# Nanobody mutations against a Sphingomonas methyltransferase

Target, methylated-DNA--protein-cysteine methyltransferase from an unclassified Sphingomonas: MQPLPLSEHRLSTPIGEVVLLTDATGTLRALDFADYDARMRRLLDRHYGVAGWSIAPAAATGAAVDAVTAYFAGDLTAIDSLPTVTGGTTFQRAVWAALRRVTAGDTVSYGDIAAMIDRPSAVRAVGMANGANPVAIVVPCHRIIGRSGALTGYAGGVERKRWLLAHERRDGLFGG

Starting nanobody, numbered sequentially along its chain: EVQLVESGGGLVQAGGSLRLSCVASGIISISSLMAWYRQPPGNERDWVATIFRSGTYYADSVKGRFTVSRDNAKNTLYLQMNSLEPEDTATYYCWDAKNEIWGQGTLVTVSS

Computed backbone of the complex, before any changes:
Amino acid sequence: MQPLPLSEHRLSTPIGEVVLLTDATGTLRALDFADYDARMRRLLDRHYGVAGWSIAPAAATGAAVDAVTAYFAGDLTAIDSLPTVTGGTTFQRAVWAALRRVTAGDTVSYGDIAAMIDRPSAVRAVGMANGANPVAIVVPCHRIIGRSGALTGYAGGVERKRWLLAHERRDGLFGG
Amino acid sequence: EVQLVESGGGLVQAGGSLRLSCVASGIISISSLMAWYRQPPGNERDWVATIFRSGTYYADSVKGRFTVSRDNAKNTLYLQMNSLEPEDTATYYCWDAKNEIWGQGTLVTVSS
Repeated sequence: MQPLPLSEHRLSTPIGEVVLLTDATGTLRALDFADYDARMRRLLDRHYGVAGWSIAPAAATGAAVDAVTAYFAGDLTAIDSLPTVTGGTTFQRAVWAALRRVTAGDTVSYGDIAAMIDRPSAVRAVGMANGANPVAIVVPCHRIIGRSGALTGYAGGVERKRWLLAHERRDGLFGG
Repeated sequence: EVQLVESGGGLVQAGGSLRLSCVASGIISISSLMAWYRQPPGNERDWVATIFRSGTYYADSVKGRFTVSRDNAKNTLYLQMNSLEPEDTATYYCWDAKNEIWGQGTLVTVSS
């Protein structure tokens, strides 16, 4: 199997630098924060194999960069139809697809996602799949919160999760 | 309760400088994400700068002219604004991710 060649795009955002990895067709394969590079590489190894991918720097251009830029500029739906291709198991991909059906401004529990994929007893496995999400923000794992409304963990840090949730409640960002 | 209070705004001529302060009534965590936003008259609130454990980040329109910093001993976030332009005229707000709160704002007016 030939290694998957990936182009690396770096984008400055209000919550730090993000790294987007696109394939030869421009399709988004990974998104994470630059200070979480080790996590990104572990997920690539897990999904494509240790020798199964390569990264080369690229100018921050293209449809994925444009969509993510628009999202941070306030066009919250700009990323909703952005094509992605991920590795992972059939179960993981089902969880990530269900997450993409959660609208900006809404939140869900792990149990809600488990029910959405017709696996209501698989709550713990949903949590593990959520943690293995290779495309942060576009697959909106930050939109999962605890049943009581408590923030759960987030790979990019709780502060970034708070910002993303506040950003998605745009009219409420100023208390109103 | 934690409150954020901005100060240091005022009238300045183009090319001038101002330093904004945002003082917290409670303890600000060293690792907390804090940001400056601004709202130009009649426009939506725009991101200006962020300070976080991973570094400092700036909107393209202010890079090289503005510097965000903080003094944890004083519970204070700063925005040093140099080479001010009339387009920088806005009410400036600070925001703290930990407490999810905004300050009241401080008006900066840059005259030509």

All structures and binding effects described here were predicted by computation, and none was measured.

## 1. R53W+Y57R

In the starting design, the initial reference, CDR2 residue Arg53 formed a salt bridge with target Glu159 and a hydrogen bond to Tyr36, while Tyr57 lay against target Gly16. The predicted effect of R53W+Y57R was much weaker binding. The mutant could not be placed reliably, leaving the cause unresolved.

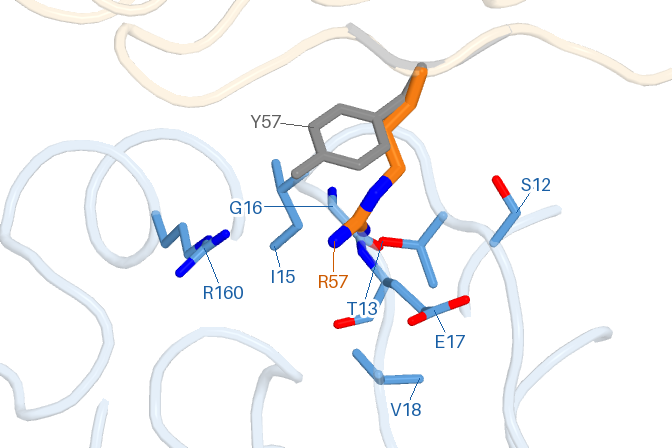
Y57R overlaid on the reference pose near target Gly16 and Glu17, with the old side chain gray, the new one orange and target residues blue. Dashes in these pictures mark polar contacts in a single prediction; only those that persist from model to model count as bonds in the text.

## 2. S31A+T50I

Ser31 (CDR1) grazed target Glu159, and Thr50 (CDR2) rested on target Pro14, hydrogen-bonding to its backbone. Adding S31A+T50I was predicted to make binding far weaker. No dependable complex emerged. Isoleucine lacks threonine's hydroxyl, so a lost backbone bond may have contributed.

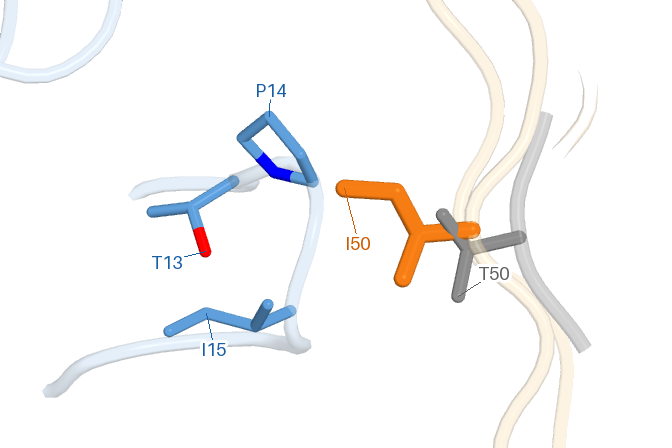
T50I overlaid on the reference pose beside target Thr13, Pro14 and Ile15.

## 3. S31K+F52W

Ser31 lay at the interface's edge, whereas Phe52 (CDR2) pressed against target Glu159 and Arg160. S31K+F52W left predicted potency about equal to that of the reference, which was retained. Lys31 found no lasting partner, and binder Arg53 switched from Glu159 to target Asp35. Trp52 preserved the phenylalanine's contacts, suggesting room for a larger aromatic ring.

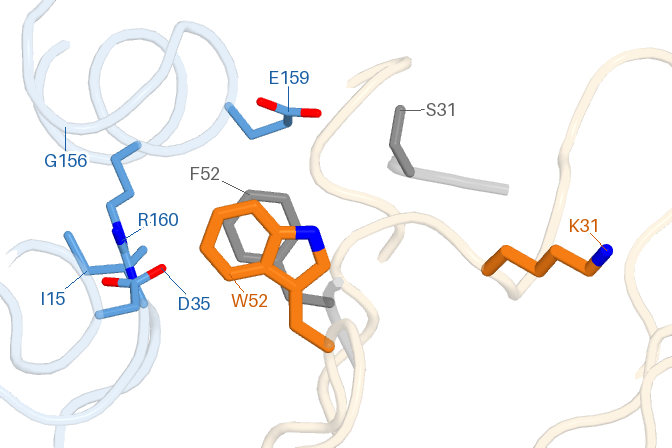
S31K+F52W with target Ile15, Asp35, Glu159 and Arg160.

## 4. L33P+Y57N

Leu33 (CDR1) nestled against target Ile15 and Glu159, and Tyr57 covered target Gly16. With L33P+Y57N, the modelled binder gripped the target far worse. Its position was uncertain; proline may have distorted CDR1, or asparagine offered too little surface.

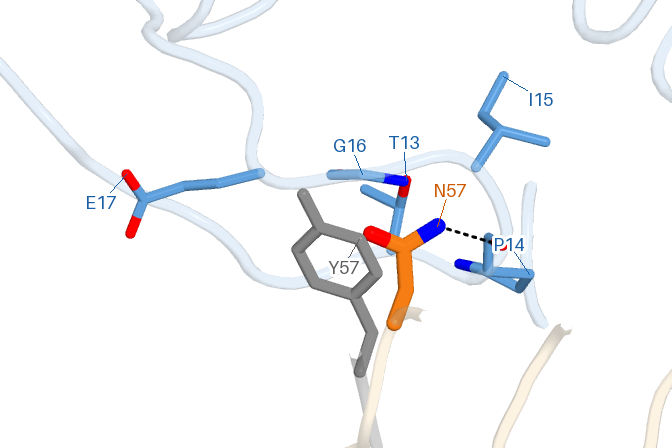
Y57N near target Ile15, Gly16 and Glu17.

## 5. I30S+S32R

In CDR1, Ile30 had no persistent target contact and Ser32 only brushed target Glu159. I30S+S32R was expected to improve binding and became the reference. Neither new residue engaged the target steadily. Elsewhere, framework Tyr37 and Trp47 reached target Leu173 and Ser12, respectively, and binder Arg53 exchanged Glu159 for target Asp35. Any benefit therefore seemed indirect.

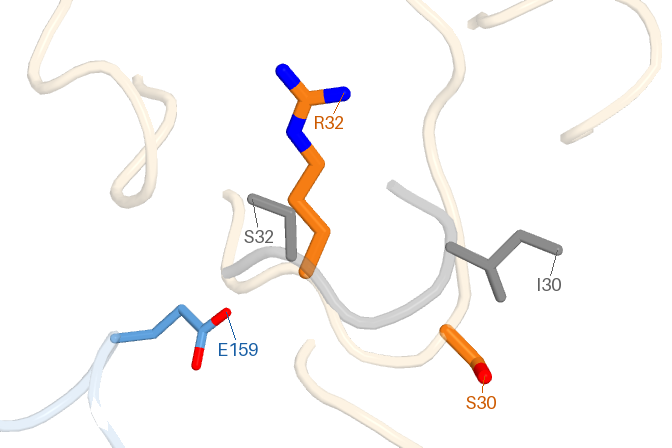
I30S+S32R with target Glu159.

## 6. F52L+K98D

Phe52 leaned on target Glu159 and Arg160, while Lys98 (CDR3) skimmed target Arg162. F52L+K98D sent predicted binding sharply down against the reference. Asp98 gained a salt bridge to Arg162, but the pose shifted, Leu52 contacted target Ile15 instead, and binder Arg53 lost its partners. The new charge pair apparently could not offset this rearrangement.

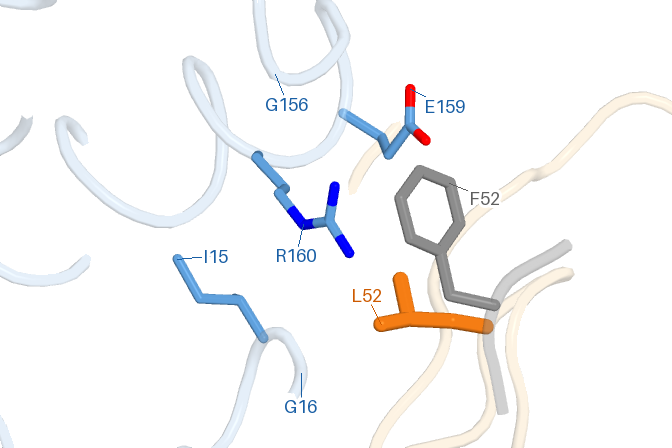
F52L among target Ile15, Glu159 and Arg160.

## 7. S31T+Y58M

Ser31 and Tyr58 (CDR2) made only glancing contact with target Glu159 and Ser12, respectively. The computed result of S31T+Y58M was a large loss of affinity. Thr31 behaved like serine, Met58 disengaged, and binder Tyr57 and Trp102 lost touch with target Glu17 and Phe174. These peripheral changes did not readily explain so large an effect.

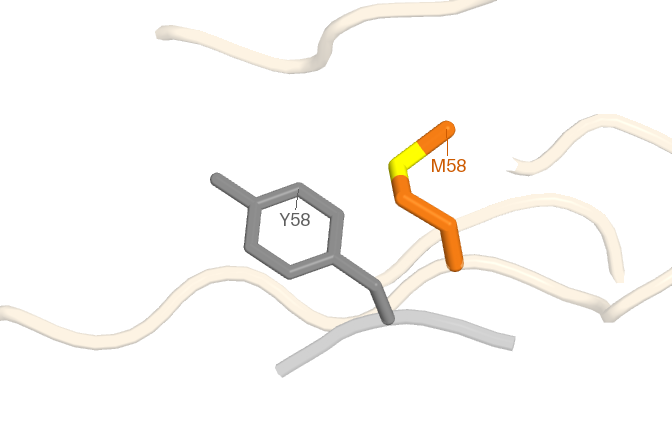
Y58M, with no target residue close enough to be drawn.

## 8. L33Y+Y57N

Leu33 sat against target Ile15 and Glu159, and Tyr57 now spanned target Gly16 and Glu17. Introducing L33Y+Y57N was computed to make binding much weaker. No trustworthy pose was obtained. Tyrosine may have crowded position 33, although Y57N, shared with mutant 4, could account for both results.

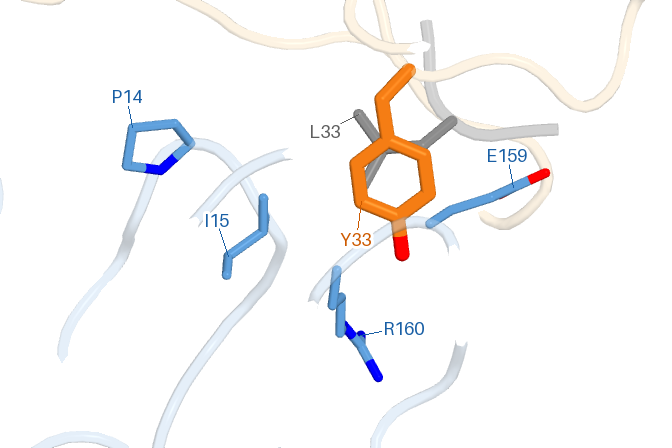
L33Y beside target Pro14, Ile15, Glu159 and Arg160.

## 9. F52L+E100L

Phe52 contacted target Glu159 and Arg160, and Glu100 (CDR3) formed a salt bridge with target Arg169. F52L+E100L rendered the modelled binder far less potent than the reference. Leu52 scarcely reached the target, and Leu100 lay against target Arg162 without the salt bridge. Together with mutant 6, this suggested that leucine substituted poorly for the flat ring at 52.

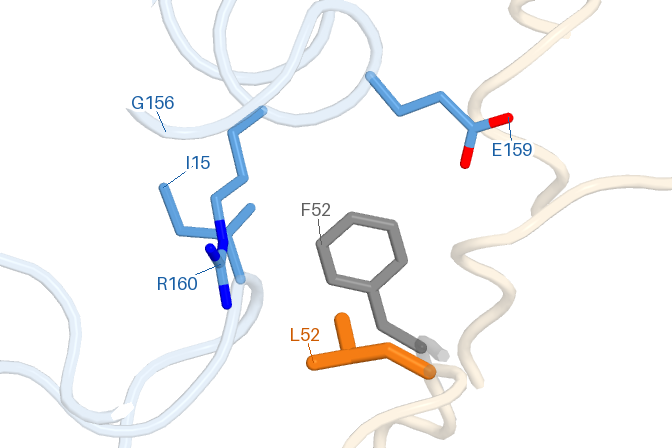
F52L near target Ile15, Glu159 and Arg160.

## 10. A97N+K98S

In CDR3, Ala97 abutted target Glu159 and Lys98 lightly touched target Arg162. With A97N+K98S, the binder was predicted to grip far better, and it became the reference. Asn97 hydrogen-bonded to both the side chain and backbone of Glu159 and lay against target Trp163. Ser98 and the backbone of binder Leu33 also bonded to Glu159. Surrounding this residue with polar partners plausibly drove the gain.

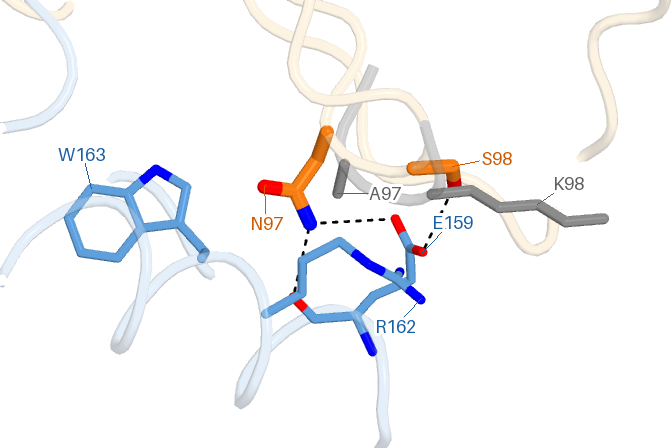
A97N+K98S with target Glu159, Arg162 and Trp163.

## 11. F52H+Y57E

The CDR2 rings of Phe52 and Tyr57 covered target Glu159/Arg160 and Gly16/Glu17, respectively. F52H+Y57E was expected to weaken binding greatly. The mutant lacked a credible pose. Histidine is smaller and more polar than phenylalanine, and Glu57 might have been repelled by Glu17.

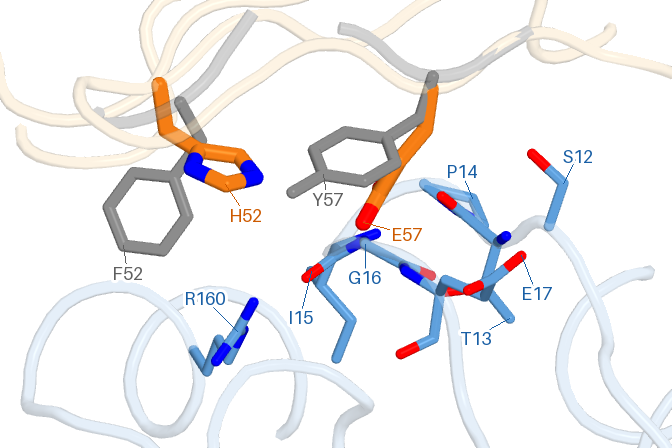
F52H+Y57E overlaid on the reference pose near target Gly16, Glu17 and Arg160.

## 12. N97F+E100D

Asn97 hydrogen-bonded to target Glu159, while Glu100 touched target Arg162 and paired with Arg169. For N97F+E100D, computed binding fell far below the reference. Phe97 contacted target Arg162, Trp163 and Ala166 but could not supply the hydrogen bonds, and binder Tyr37 lost its bond to Trp163. Asp100 disengaged, probably being too short to reach Arg169.

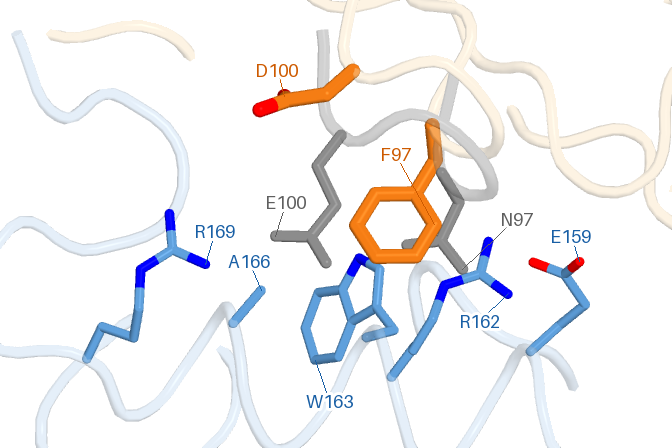
N97F+E100D with target Glu159, Arg162, Trp163, Ala166 and Arg169.

## 13. R32M+Y57I

Arg32 was marginally in contact with target Glu159, and Tyr57 rested on target Gly16 and Glu17. The predicted consequence of R32M+Y57I was much weaker binding. No binding mode could be assigned with confidence. If position 57 was responsible, hydrophobicity alone did not replace tyrosine's flat face.

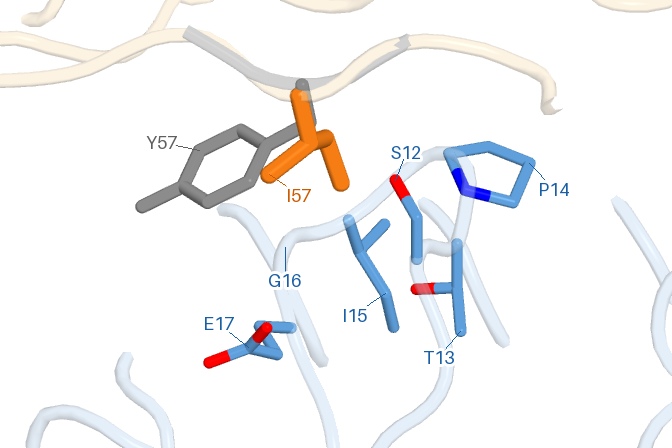
Y57I overlaid on the reference pose beside target Gly16 and Glu17.

## 14. R53K+N97D

Arg53 paired with target Asp35 but lay near the like-charged target Arg160; Asn97 bonded to target Glu159. Adding R53K+N97D was predicted to loosen binding greatly. Lys53 had no steady partner. Asp97 formed a salt bridge with target Arg162, while the hydrogen bonds from binder positions 33, 97 and 98 to Glu159 disappeared. An acid probably sat poorly beside that glutamate.

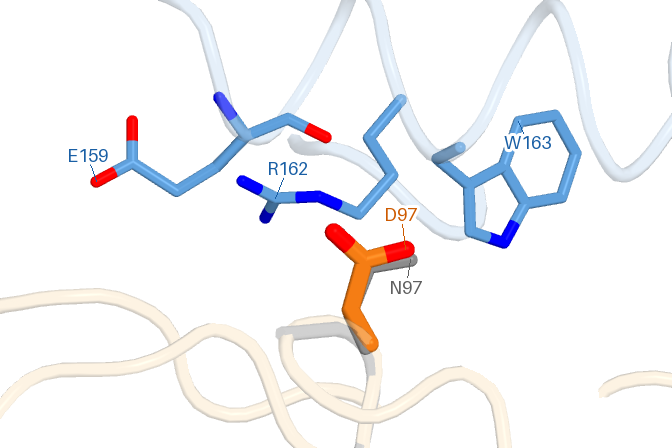
N97D with target Glu159, Arg162 and Trp163.

## 15. L33R+S98K

Leu33 fitted against target Ile15 and Glu159, and both its backbone and Ser98 hydrogen-bonded to Glu159. L33R+S98K appeared, by prediction, to render the binder much less potent. Its placement was unreliable. Earlier references had accommodated Lys98, so suspicion fell mainly on the long, charged arginine in leucine's site.

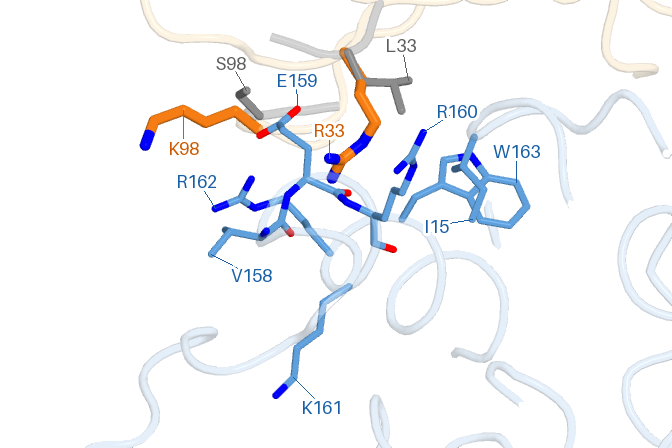
L33R+S98K overlaid on the reference pose near target Ile15, Glu159 and Arg162.

## 16. F52R+N97Y

Phe52 and Asn97 both engaged target Glu159, the former also touching target Arg160 and the latter Trp163. With F52R+N97Y, the predicted grip was far worse. No well-defined complex resulted. Arg52 may have been repelled by Arg160, and tyrosine was probably too bulky to reproduce asparagine's bonds.

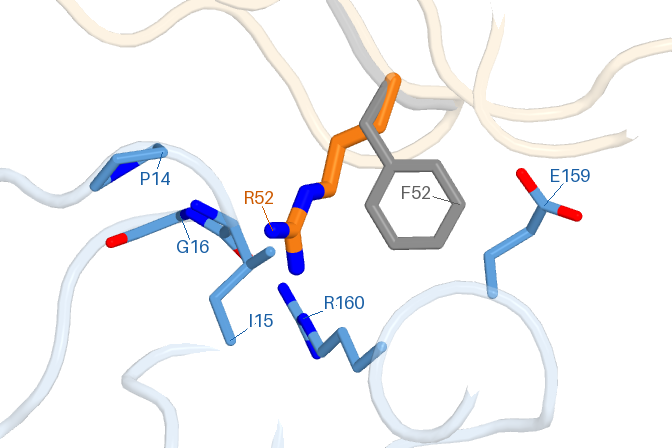
F52R overlaid on the reference pose near target Ile15, Glu159 and Arg160.

## 17. R53K+S98L

Arg53 lay between the opposite charge of target Asp35 and the like charge of target Arg160, while Ser98 bonded to target Glu159. R53K+S98L was expected to improve binding and became the reference. Lys53 made no lasting contact, and Leu98 merely brushed Glu159 and target Arg162. Relief of repulsion from Arg160 may have helped, but the contacts offered no clear explanation. Tolerance of Lys53 here implicated N97D in mutant 14.

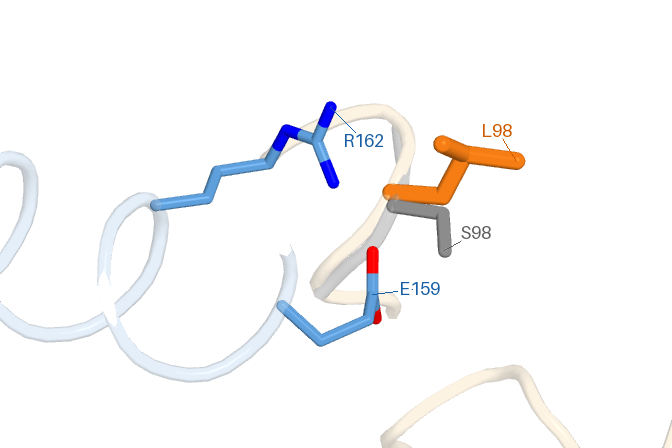
S98L with target Glu159 and Arg162.

## 18. S31F+Y57R

Ser31 grazed target Glu159, and Tyr57 lay over target Gly16 and Glu17. S31F+Y57R put predicted binding far below the reference. As in every mutant that replaced Tyr57, the pose was indeterminate. This recurrence pointed to the tyrosine's importance, although it was never mutated alone.

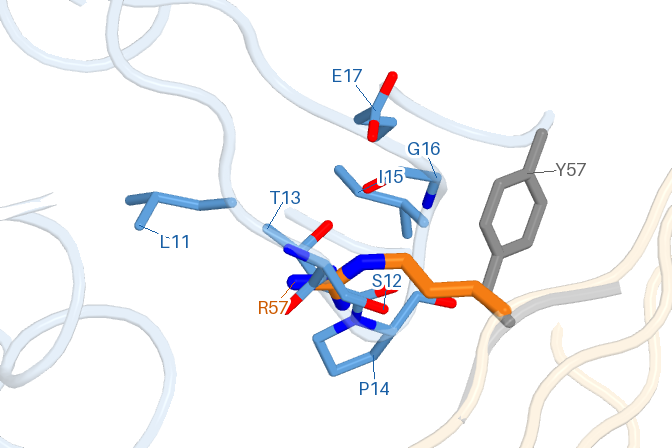
Y57R overlaid on the reference pose near target Ser12, Gly16 and Glu17.

## The best design and the target's preferences

Mutant 17 was the best design overall, carrying I30S+S32R+R53K+A97N+K98L relative to the start. It had a confidently modelled interface and far stronger predicted binding than the starting nanobody.

Final sequence: EVQLVESGGGLVQAGGSLRLSCVASGIISSSRLMAWYRQPPGNERDWVATIFKSGTYYADSVKGRFTVSRDNAKNTLYLQMNSLEPEDTATYYCWDNLNEIWGQGTLVTVSS

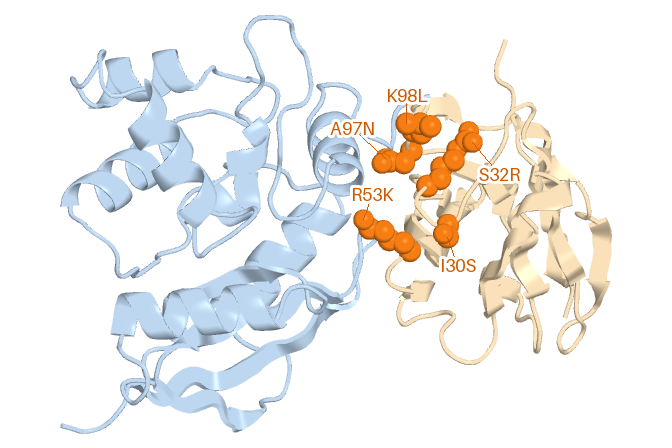
The final complex, with the target pale blue, the binder pale orange and side chains that differ from the start as orange spheres.

The predictions favored a compact, neutral hydrogen-bonding residue at binder position 97, with asparagine engaging helical Glu159 and Trp163 of the target. Around it, they favored leucine at 33 against target Ile15 and Glu159, a large aromatic ring at 52 against Glu159 and Arg160, and a glutamate at 100 long enough to reach Arg169. Along the target segment from Ser12 to Glu17, they favored keeping binder Thr50, Tyr57 and Tyr58. Framework Tyr37, Arg45, Trp47 and Trp102 also contributed contacts but were never varied, whereas positions 30, 32, 53 and 98 accepted substitutions.

Because all mutations came in pairs, individual preferences remained inferences. The predictions argued against replacing Tyr57 or Leu33, placing leucine or polar residues at 52, introducing an acid or aromatic ring at 97, and shortening or neutralizing Glu100. Neither mutant that gained a salt bridge to target Arg162 improved predicted binding; the modelled interface rewarded keeping its aromatic contacts and the hydrogen bonds from Asn97 to Glu159.